The target is an IS110 family transposase from Alphaproteobacteria: MMAEPAEIQSVLGLDVSRNTVTLCDGRTRHTVTIANDADALRTALLPYQGTATLAVCEATGGHEDTLLGVLLELAIPAHRADPAKVKAYIKSFGKRAKNDPIDARWLSRYGRDRAATLPRWQPVDLTSRSSSCSSPAVSTSSPCGCRSRTA

The starting design is a 92-residue minibinder: DKKELKIAKKFAKKINLDDPKKYEKDLEKLFEEAKKDDEKRKEKLSQLLWAIHMFAIFFIQVKNRGGKSEEFKRLIEISQRLAKKVLKALYN

Predicted starting complex, target first:
Amino acid sequence: MMAEPAEIQSVLGLDVSRNTVTLCDGRTRHTVTIANDADALRTALLPYQGTATLAVCEATGGHEDTLLGVLLELAIPAHRADPAKVKAYIKSFGKRAKNDPIDARWLSRYGRDRAATLPRWQPVDLTSRSSSCSSPAVSTSSPCGCRSRTA
Amino acid sequence: DKKELKIAKKFAKKINLDDPKKYEKDLEKLFEEAKKDDEKRKEKLSQLLWAIHMFAIFFIQVKNRGGKSEEFKRLIEISQRLAKKVLKALYN
């Protein structure tokens, strides 16, 4: 029987690096550091499936891709935060926090305070675009240079 | 790091990590002990959840090296089930 996810009850902060992901559960503030590997991430995140949980990570130039793929697989909604906005949020707490790096705990707080309004990350639908950049007659509004040479 | 290592050592002394039936029994015992401590319930449940995550990651690493893969599959499944049970109690 499927539970209806009505609204977000909890936020996970997920601090992504090249080799690790640190998970902070925002309701318990419990943290754990996990290898940045699909099997390890899946095992750590599976218990949150169906718990009305929002996962928040920061954009890291691609290191978050494995995590986002696992979250999608598990149907856990995600927000990929702009680091500049998260840093501004942290600085708004003043003296104690102004030089704090973004971490999983701050990401969980960032999402908790904004859970209702944060846009949910969606993958680009690559199936419809599987050959589009290589051969689109495409997209009728494409820029001139892009359209003509990709076959 | 130092705090997390101390927590892991604490739980490793109380939990059999080799036998799935014993592992589950030890986790259930710790879960019930944490629930009945009204003052430290959330702290103990959070520490237990963290330990279960760390053990599951360890079981995955060992399973991926081969060997007793069926036993470690059961240990991983128990970990996932008990983590969800603990999480539900934390979210009450």

The site spans a target helix carrying Thr43, Pro47 and Tyr48, the loop that follows through Thr51, and neighbouring strands that include Ser10 and His30 to Ile34. The binder's third helix lies against target His30, Val32 and Ile34, while its fourth runs past target Pro47 toward Ser10 and a loop bearing Arg27 and Thr28.

All structures and outcomes here are computed predictions, untested by experiment. Each candidate makes one or more edits to the parent, the best binder design so far.

## Candidate 1: I60N + L87F

Binder Ile60, on the third helix, rests against target Thr43, and binder Leu87, on the fourth, against target Pro47 and Tyr48. What happens when the first turns polar and the second aromatic?

Result: The candidate ranks lower than the parent, with no reliable placement on the target. Lost nonpolar contact or crowding by the ring could be responsible, but the edits cannot be separated.

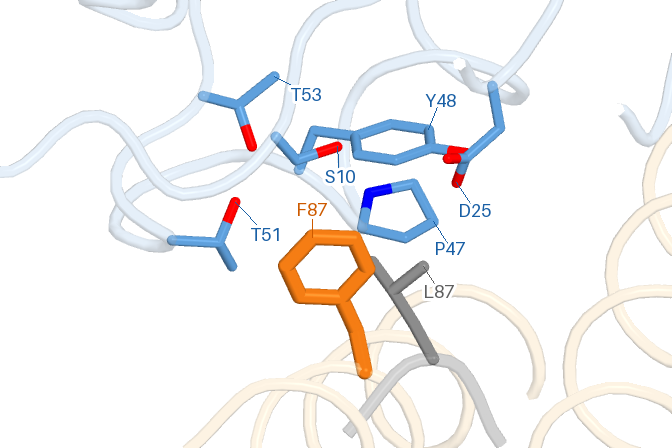
L87F with target Pro47, Tyr48 and Thr51, showing the old side chain in gray, the new one in orange and target residues in blue. Throughout, dashed lines are the polar contacts of just the one model drawn; the text counts only contacts that most of the models share.

## Candidate 2: L87I

Isoleucine has the same size as leucine but branches closer to the backbone. Does that matter where binder Leu87 meets target Pro47 and Tyr48?

Result: Predicted affinity increases greatly, and this becomes the parent. Ile87 keeps those contacts and adds target Thr51. Binder Ile57 gains target Val32 and binder Ile60 gains target Ala40, although binder Tyr91 loses its hydrogen bond to target Ser10. The new shape probably lets both helices settle more snugly.

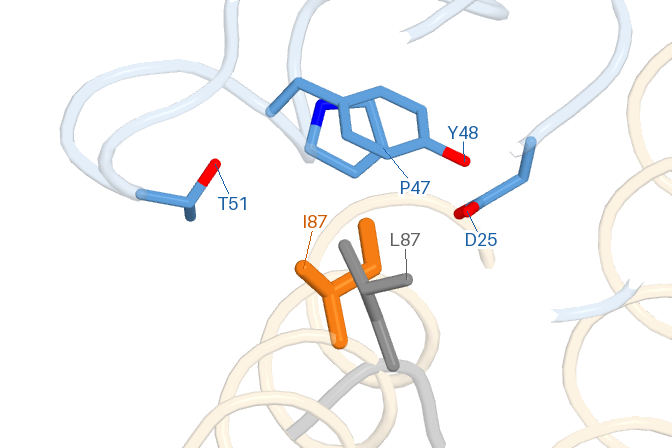
L87I beside target Asp25, Pro47, Tyr48 and Thr51.

## Candidate 3: S46N + L90I

Binder Ser46 sits against target Thr28, while binder Leu90 grazes target Arg27 and Thr28. How does this loop respond to a larger polar residue and a differently branched nonpolar one?

Result: The pair is predicted to be very damaging, and no convincing complex forms. Space beside Thr28 may be tight, though either edit could be the cause.

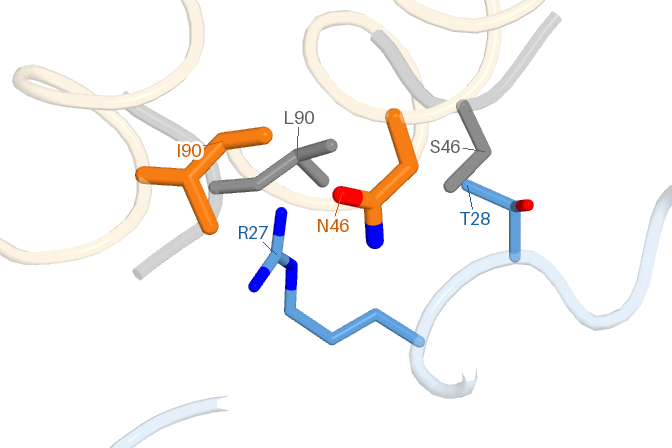
S46N + L90I next to target Arg27 and Thr28.

## Candidate 4: L49T

On the binder's third helix, Leu49 only brushes target Asp25, Thr28 and Tyr48. Can a smaller, more polar threonine stand in?

Result: It ranks far lower, and its position on the target is uncertain. Such light contacts hardly explain the drop. Leucine may support the binder's own packing, and threonine is also less suited to helices.

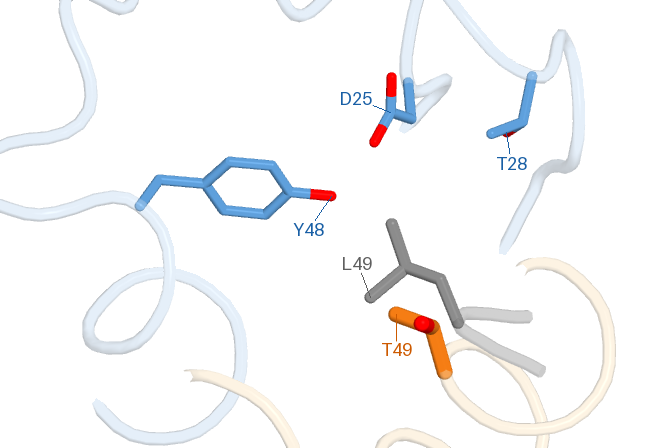
L49T near target Asp25, Thr28 and Tyr48.

## Candidate 5: A56L + K84Q

Binder Ala56 just reaches target Thr43. Binder Lys84 lies along target Pro47 and Thr51 and hydrogen-bonds to the backbone of target Gln49. What follows from enlarging the first and removing the charge of the second?

Result: The edits are predicted to be tolerated, with no clear gain, so the parent stays. Leu56 skims target Thr43 and Ala44. Gln84 retains Pro47 and the hydrogen bond, while binder Lys88 takes up contact with target Thr51. A positive charge at 84 appears dispensable, at least in this pairing.

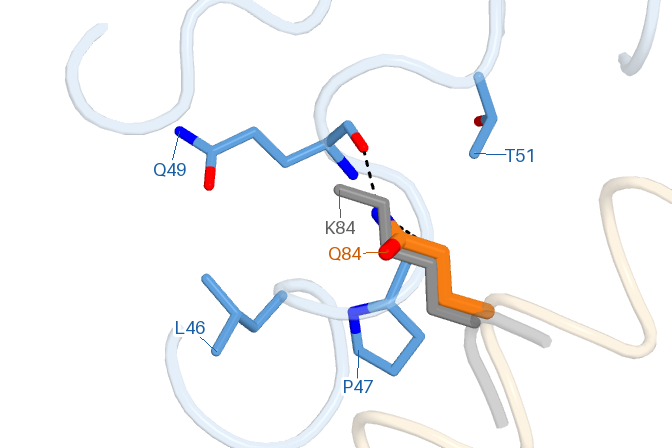
K84Q with target Leu46, Pro47, Gln49 and Thr51.

## Candidate 6: F11I

Phe11, on the binder's first helix, has no lasting contact with the target. Does trading its ring for isoleucine register?

Result: The ranking is essentially unchanged, and the edit is not kept. Ile11 also stays off the target. A salt bridge appears between binder Glu4 and target Arg105, without evident benefit.

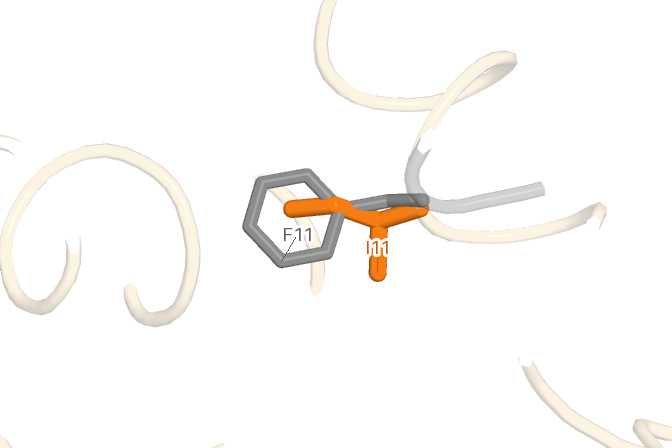
F11I, with no target residue close enough to be drawn.

## Candidate 7: Y91H

Near the end of the fourth helix, binder Tyr91 leans on target Gln9, Ser10 and Arg27. Would a smaller, more polar ring suit them?

Result: The edit is predicted to weaken binding. His91 hydrogen-bonds to target Ser10 and, through its own backbone, to Arg27, but loses Gln9. Binder Ile60 also leaves target Ala40. The new bonds apparently do not repay the lost packing.

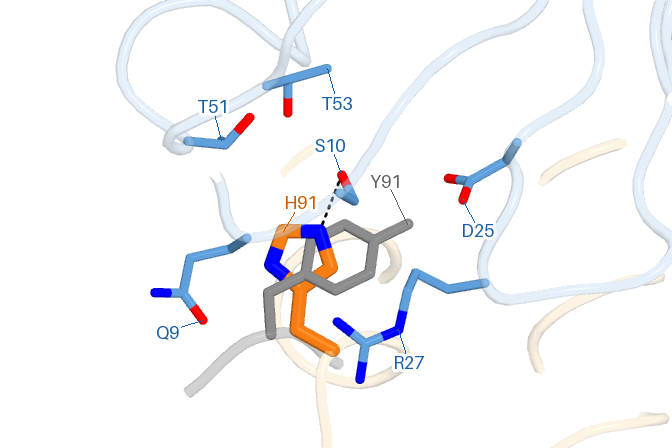
Y91H among target Gln9, Ser10, Asp25 and Arg27.

## Candidate 8: K84M

Binder Lys84 touches target Pro47 and Thr51 and bonds to the Gln49 backbone. Is methionine, similarly long but nonpolar, enough?

Result: Predicted affinity decreases sharply, and no dependable binding arrangement emerges. Unlike lysine and glutamine, methionine has no side-chain hydrogen-bond donor, which suggests that the bond to target Gln49 matters.

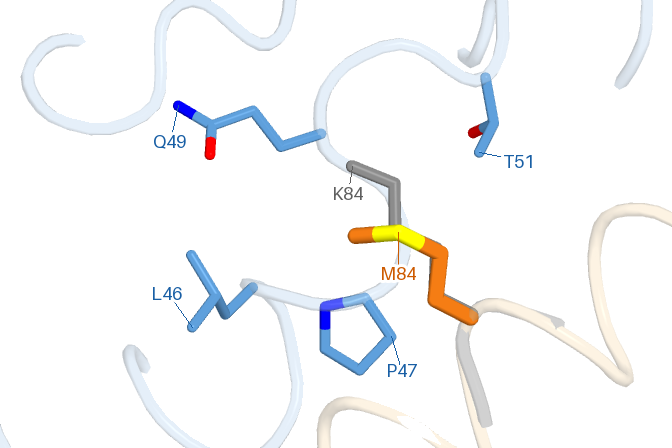
K84M alongside target Leu46, Pro47, Gln49 and Thr51.

## Candidate 9: H53M + Y91Q

Binder His53 contacts target Val32 and Tyr48, and binder Tyr91 contacts target Gln9, Ser10 and Arg27. What if both rings give way to flexible side chains?

Result: This combination ranks lower. Met53 trades its old partners for target Ala44. Gln91 touches target Gln9 and Ala52 and hydrogen-bonds to Ser10, Thr53 and the Ala52 backbone. The losses at 53 may outweigh those bonds, but this pair alone cannot show that.

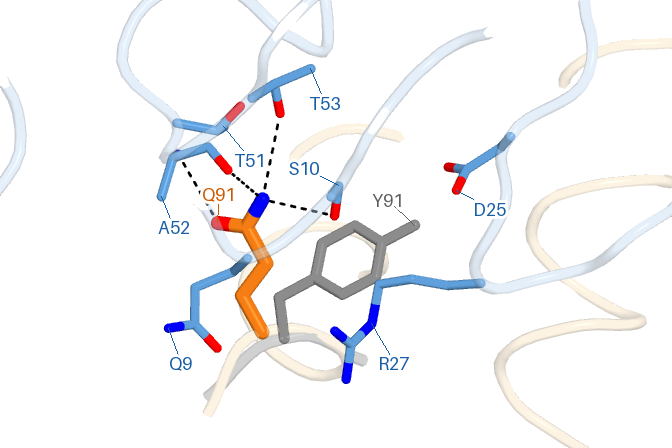
Y91Q with target Gln9, Ser10, Arg27, Ala52 and Thr53.

## Candidate 10: I87R

Binder Ile87 nestles among target Pro47, Tyr48 and Thr51. How does a long, charged arginine fare there?

Result: Arginine is predicted to impair binding severely, leaving no trustworthy model of the complex. This largely nonpolar recess probably offers neither room for it nor adequate compensation for burying its charge.

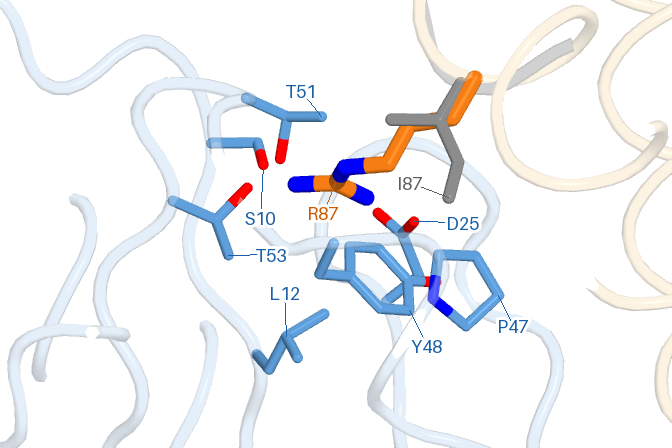
I87R laid onto the parent's pose, near target Asp25, Pro47, Tyr48 and Thr51.

## Candidate 11: K84E

Binder Lys84 reaches across target Pro47 and Thr51 to the Gln49 backbone. What does reversing its charge do?

Result: The candidate ranks far lower and cannot be placed with confidence. Glutamate resembles the tolerated glutamine in shape but, like methionine, cannot donate a hydrogen bond to a backbone carbonyl. A donor seems to be the common requirement.

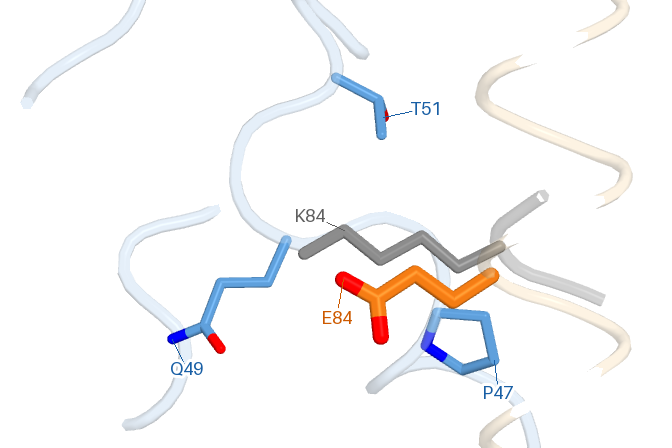
K84E beside target Pro47, Gln49 and Thr51.

## Candidate 12: K88N

In the parent, Lys88 on the fourth helix makes no consistent target contact. Does a shorter, neutral asparagine change anything?

Result: Predicted affinity decreases. Asn88 makes only glancing contact with target Thr51, which does not explain the decline. Asparagine's weak preference for helices may contribute.

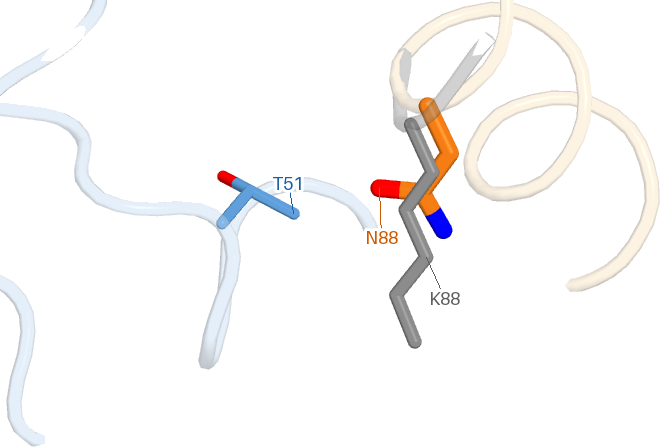
K88N near target Thr51.

## Candidate 13: Y91Q

Binder Tyr91 still rests on target Gln9, Ser10 and Arg27. What does glutamine do when binder His53 is left in place?

Result: The edit is predicted to be advantageous and is carried forward. Gln91 again hydrogen-bonds to target Ser10, Thr53 and the Ala52 backbone. Binder Lys88 gains target Thr51, while binder Ile60 loses target Ala40. A flexible amide seems to match this polar patch better than either ring, and the comparison points to H53M as the liability in candidate 9.

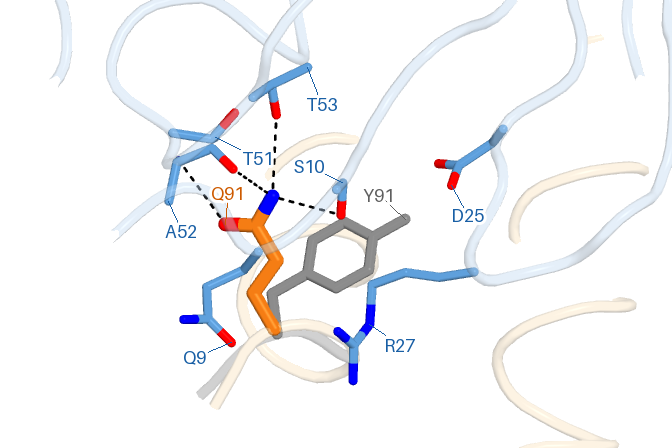
Y91Q among target Gln9, Ser10, Thr51, Ala52 and Thr53.

## Candidate 14: A83H

The methyl group of binder Ala83 sits against target Pro47. Is there room for histidine?

Result: The edit is predicted to weaken binding greatly, and the binder finds no well-defined position. The fourth helix probably passes so close to Pro47 that a ring would push the surfaces apart.

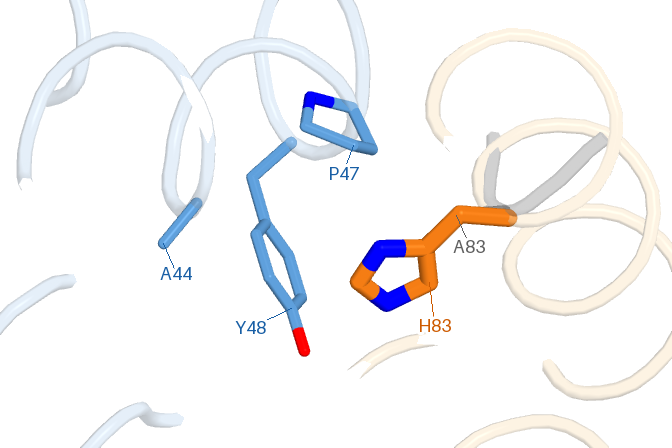
A83H facing target Ala44, Pro47 and Tyr48.

## Candidate 15: L5K + I57L

Binder Leu5, on the first helix, has no stable target contact, whereas binder Ile57 lies on target Val32 and Ile34. What comes of adding a charge at one and moving the branch point at the other?

Result: The pair ranks higher and becomes the parent. Lys5 stays clear of the target, Leu57 keeps the same partners, and binder Ile60 picks up target Thr43. Leucine may seat the third helix better, or lysine may favor the binder's fold; neither effect is isolated.

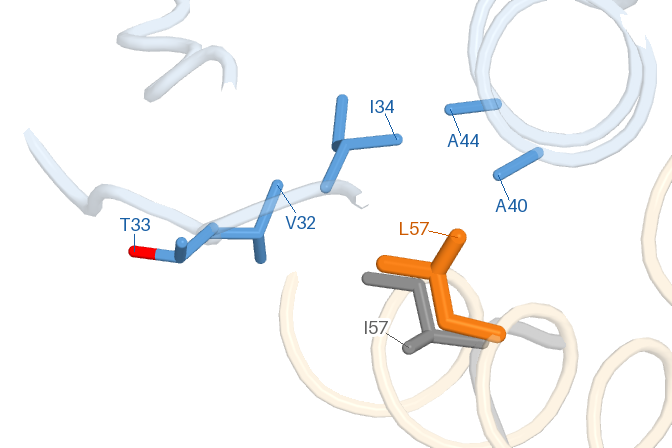
I57L with target Val32, Ile34, Ala40 and Ala44.

## Candidate 16: A56L + Q91Y

Binder Ala56 lightly touches target Thr43, and binder Gln91 bonds to target Ser10, Thr53 and Ala52. How does leucine at 56 combine with a return to tyrosine at 91?

Result: Predicted affinity decreases steeply. Leu56 presses against Thr43, while Tyr91 contacts target Gln9, Arg27 and Thr51, bonding to the Thr51 backbone. Losing glutamine's hydrogen bonds is a plausible cause given candidate 13, though Leu56 may contribute.

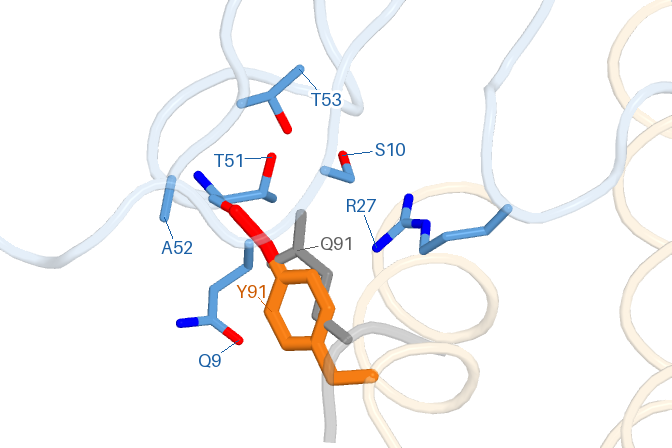
Q91Y beside target Gln9, Ser10, Arg27, Thr51 and Thr53.

## Candidate 17: L90F

Binder Leu90 hydrogen-bonds through its backbone to target Arg27. What would an aromatic side chain do beside this loop?

Result: It is predicted to be highly damaging. Phe90 lies against target Arg27 and Thr28, but the backbone bond disappears, and binder Gln91 loses both its packing and its bond with target Ala52. The ring may lever the helix end out of position.

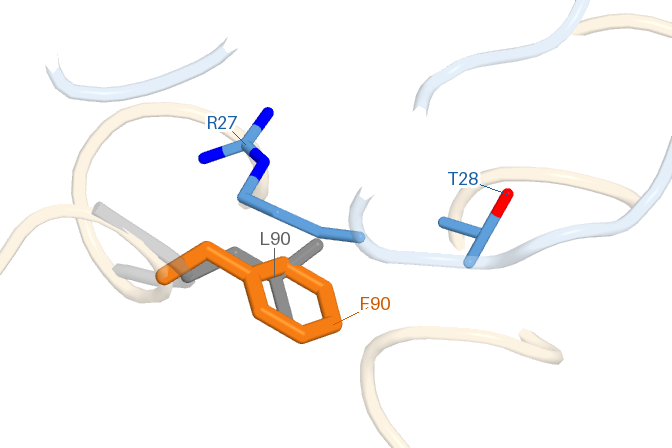
L90F next to target Arg27 and Thr28.

## Candidate 18: W50L + K88L

Binder Trp50 covers target His30 and Val32 and bonds to the Thr31 backbone, while binder Lys88 touches target Thr51. What happens with leucine at both positions?

Result: Together they are predicted to improve binding, and both are kept. Leu50 retains only His30, and Leu88 stays on Thr51. Binder Met54 and Leu57 leave target Val32, Leu57 gains target Ala40, and binder Gln91 loses its bond to target Ala52. These contacts do not readily explain the gain. Leucine may suit the helices or the methyl group of Thr51, but neither edit can take sole credit.

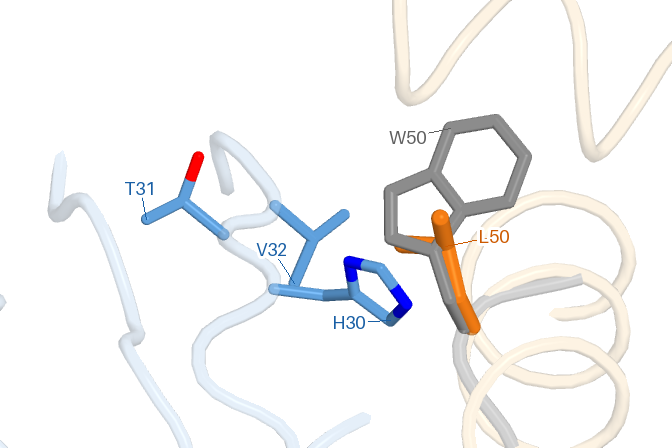
W50L with target His30, Thr31 and Val32.

## What this target wants

Candidate 18 is the best design overall. It carries L5K + W50L + I57L + L87I + K88L + Y91Q, ranks far higher than the start, and has a confidently predicted interface.

Its sequence is: DKKEKKIAKKFAKKINLDDPKKYEKDLEKLFEEAKKDDEKRKEKLSQLLLAIHMFALFFIQVKNRGGKSEEFKRLIEISQRLAKKVILALQN

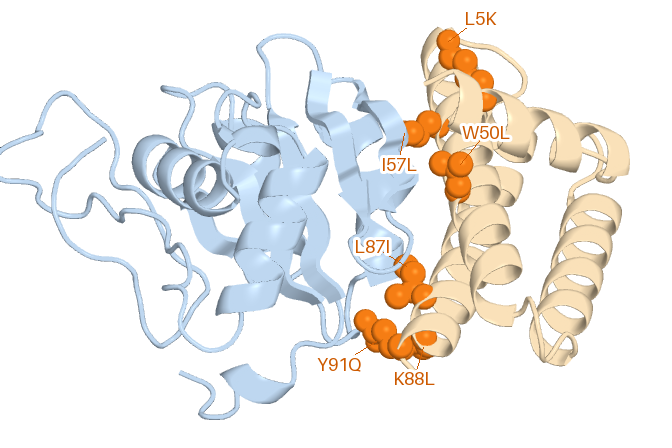
The final complex, with the target in pale blue, the binder in pale orange and side chains that differ from the start as orange spheres.

The predictions favor a fourth helix fitted closely around target Pro47, Tyr48 and Thr51. On the binder, that means a small residue at 83, a long hydrogen-bond donor at 84 for the target Gln49 backbone, and isoleucine at 87, the edit with the largest predicted gain. At 91 they favor glutamine, whose amide reaches target Ser10 and Thr53.

Along the third helix, they favor keeping binder Leu49 and His53, the latter packing against and hydrogen-bonding to target Tyr48. Aliphatic residues at binder positions 50, 57 and 60 meet target His30, Ile34 and Thr43 respectively. The leucines at 50, 57 and 88 are supported only as parts of paired edits.

The predictions disfavor bulk at binder position 83, a side chain lacking a donor at 84, arginine at 87, asparagine at 88, threonine at 49, and rings at 90 or 91. Across this site, closely matched shapes and well-placed polar groups appear to count for more than larger side chains.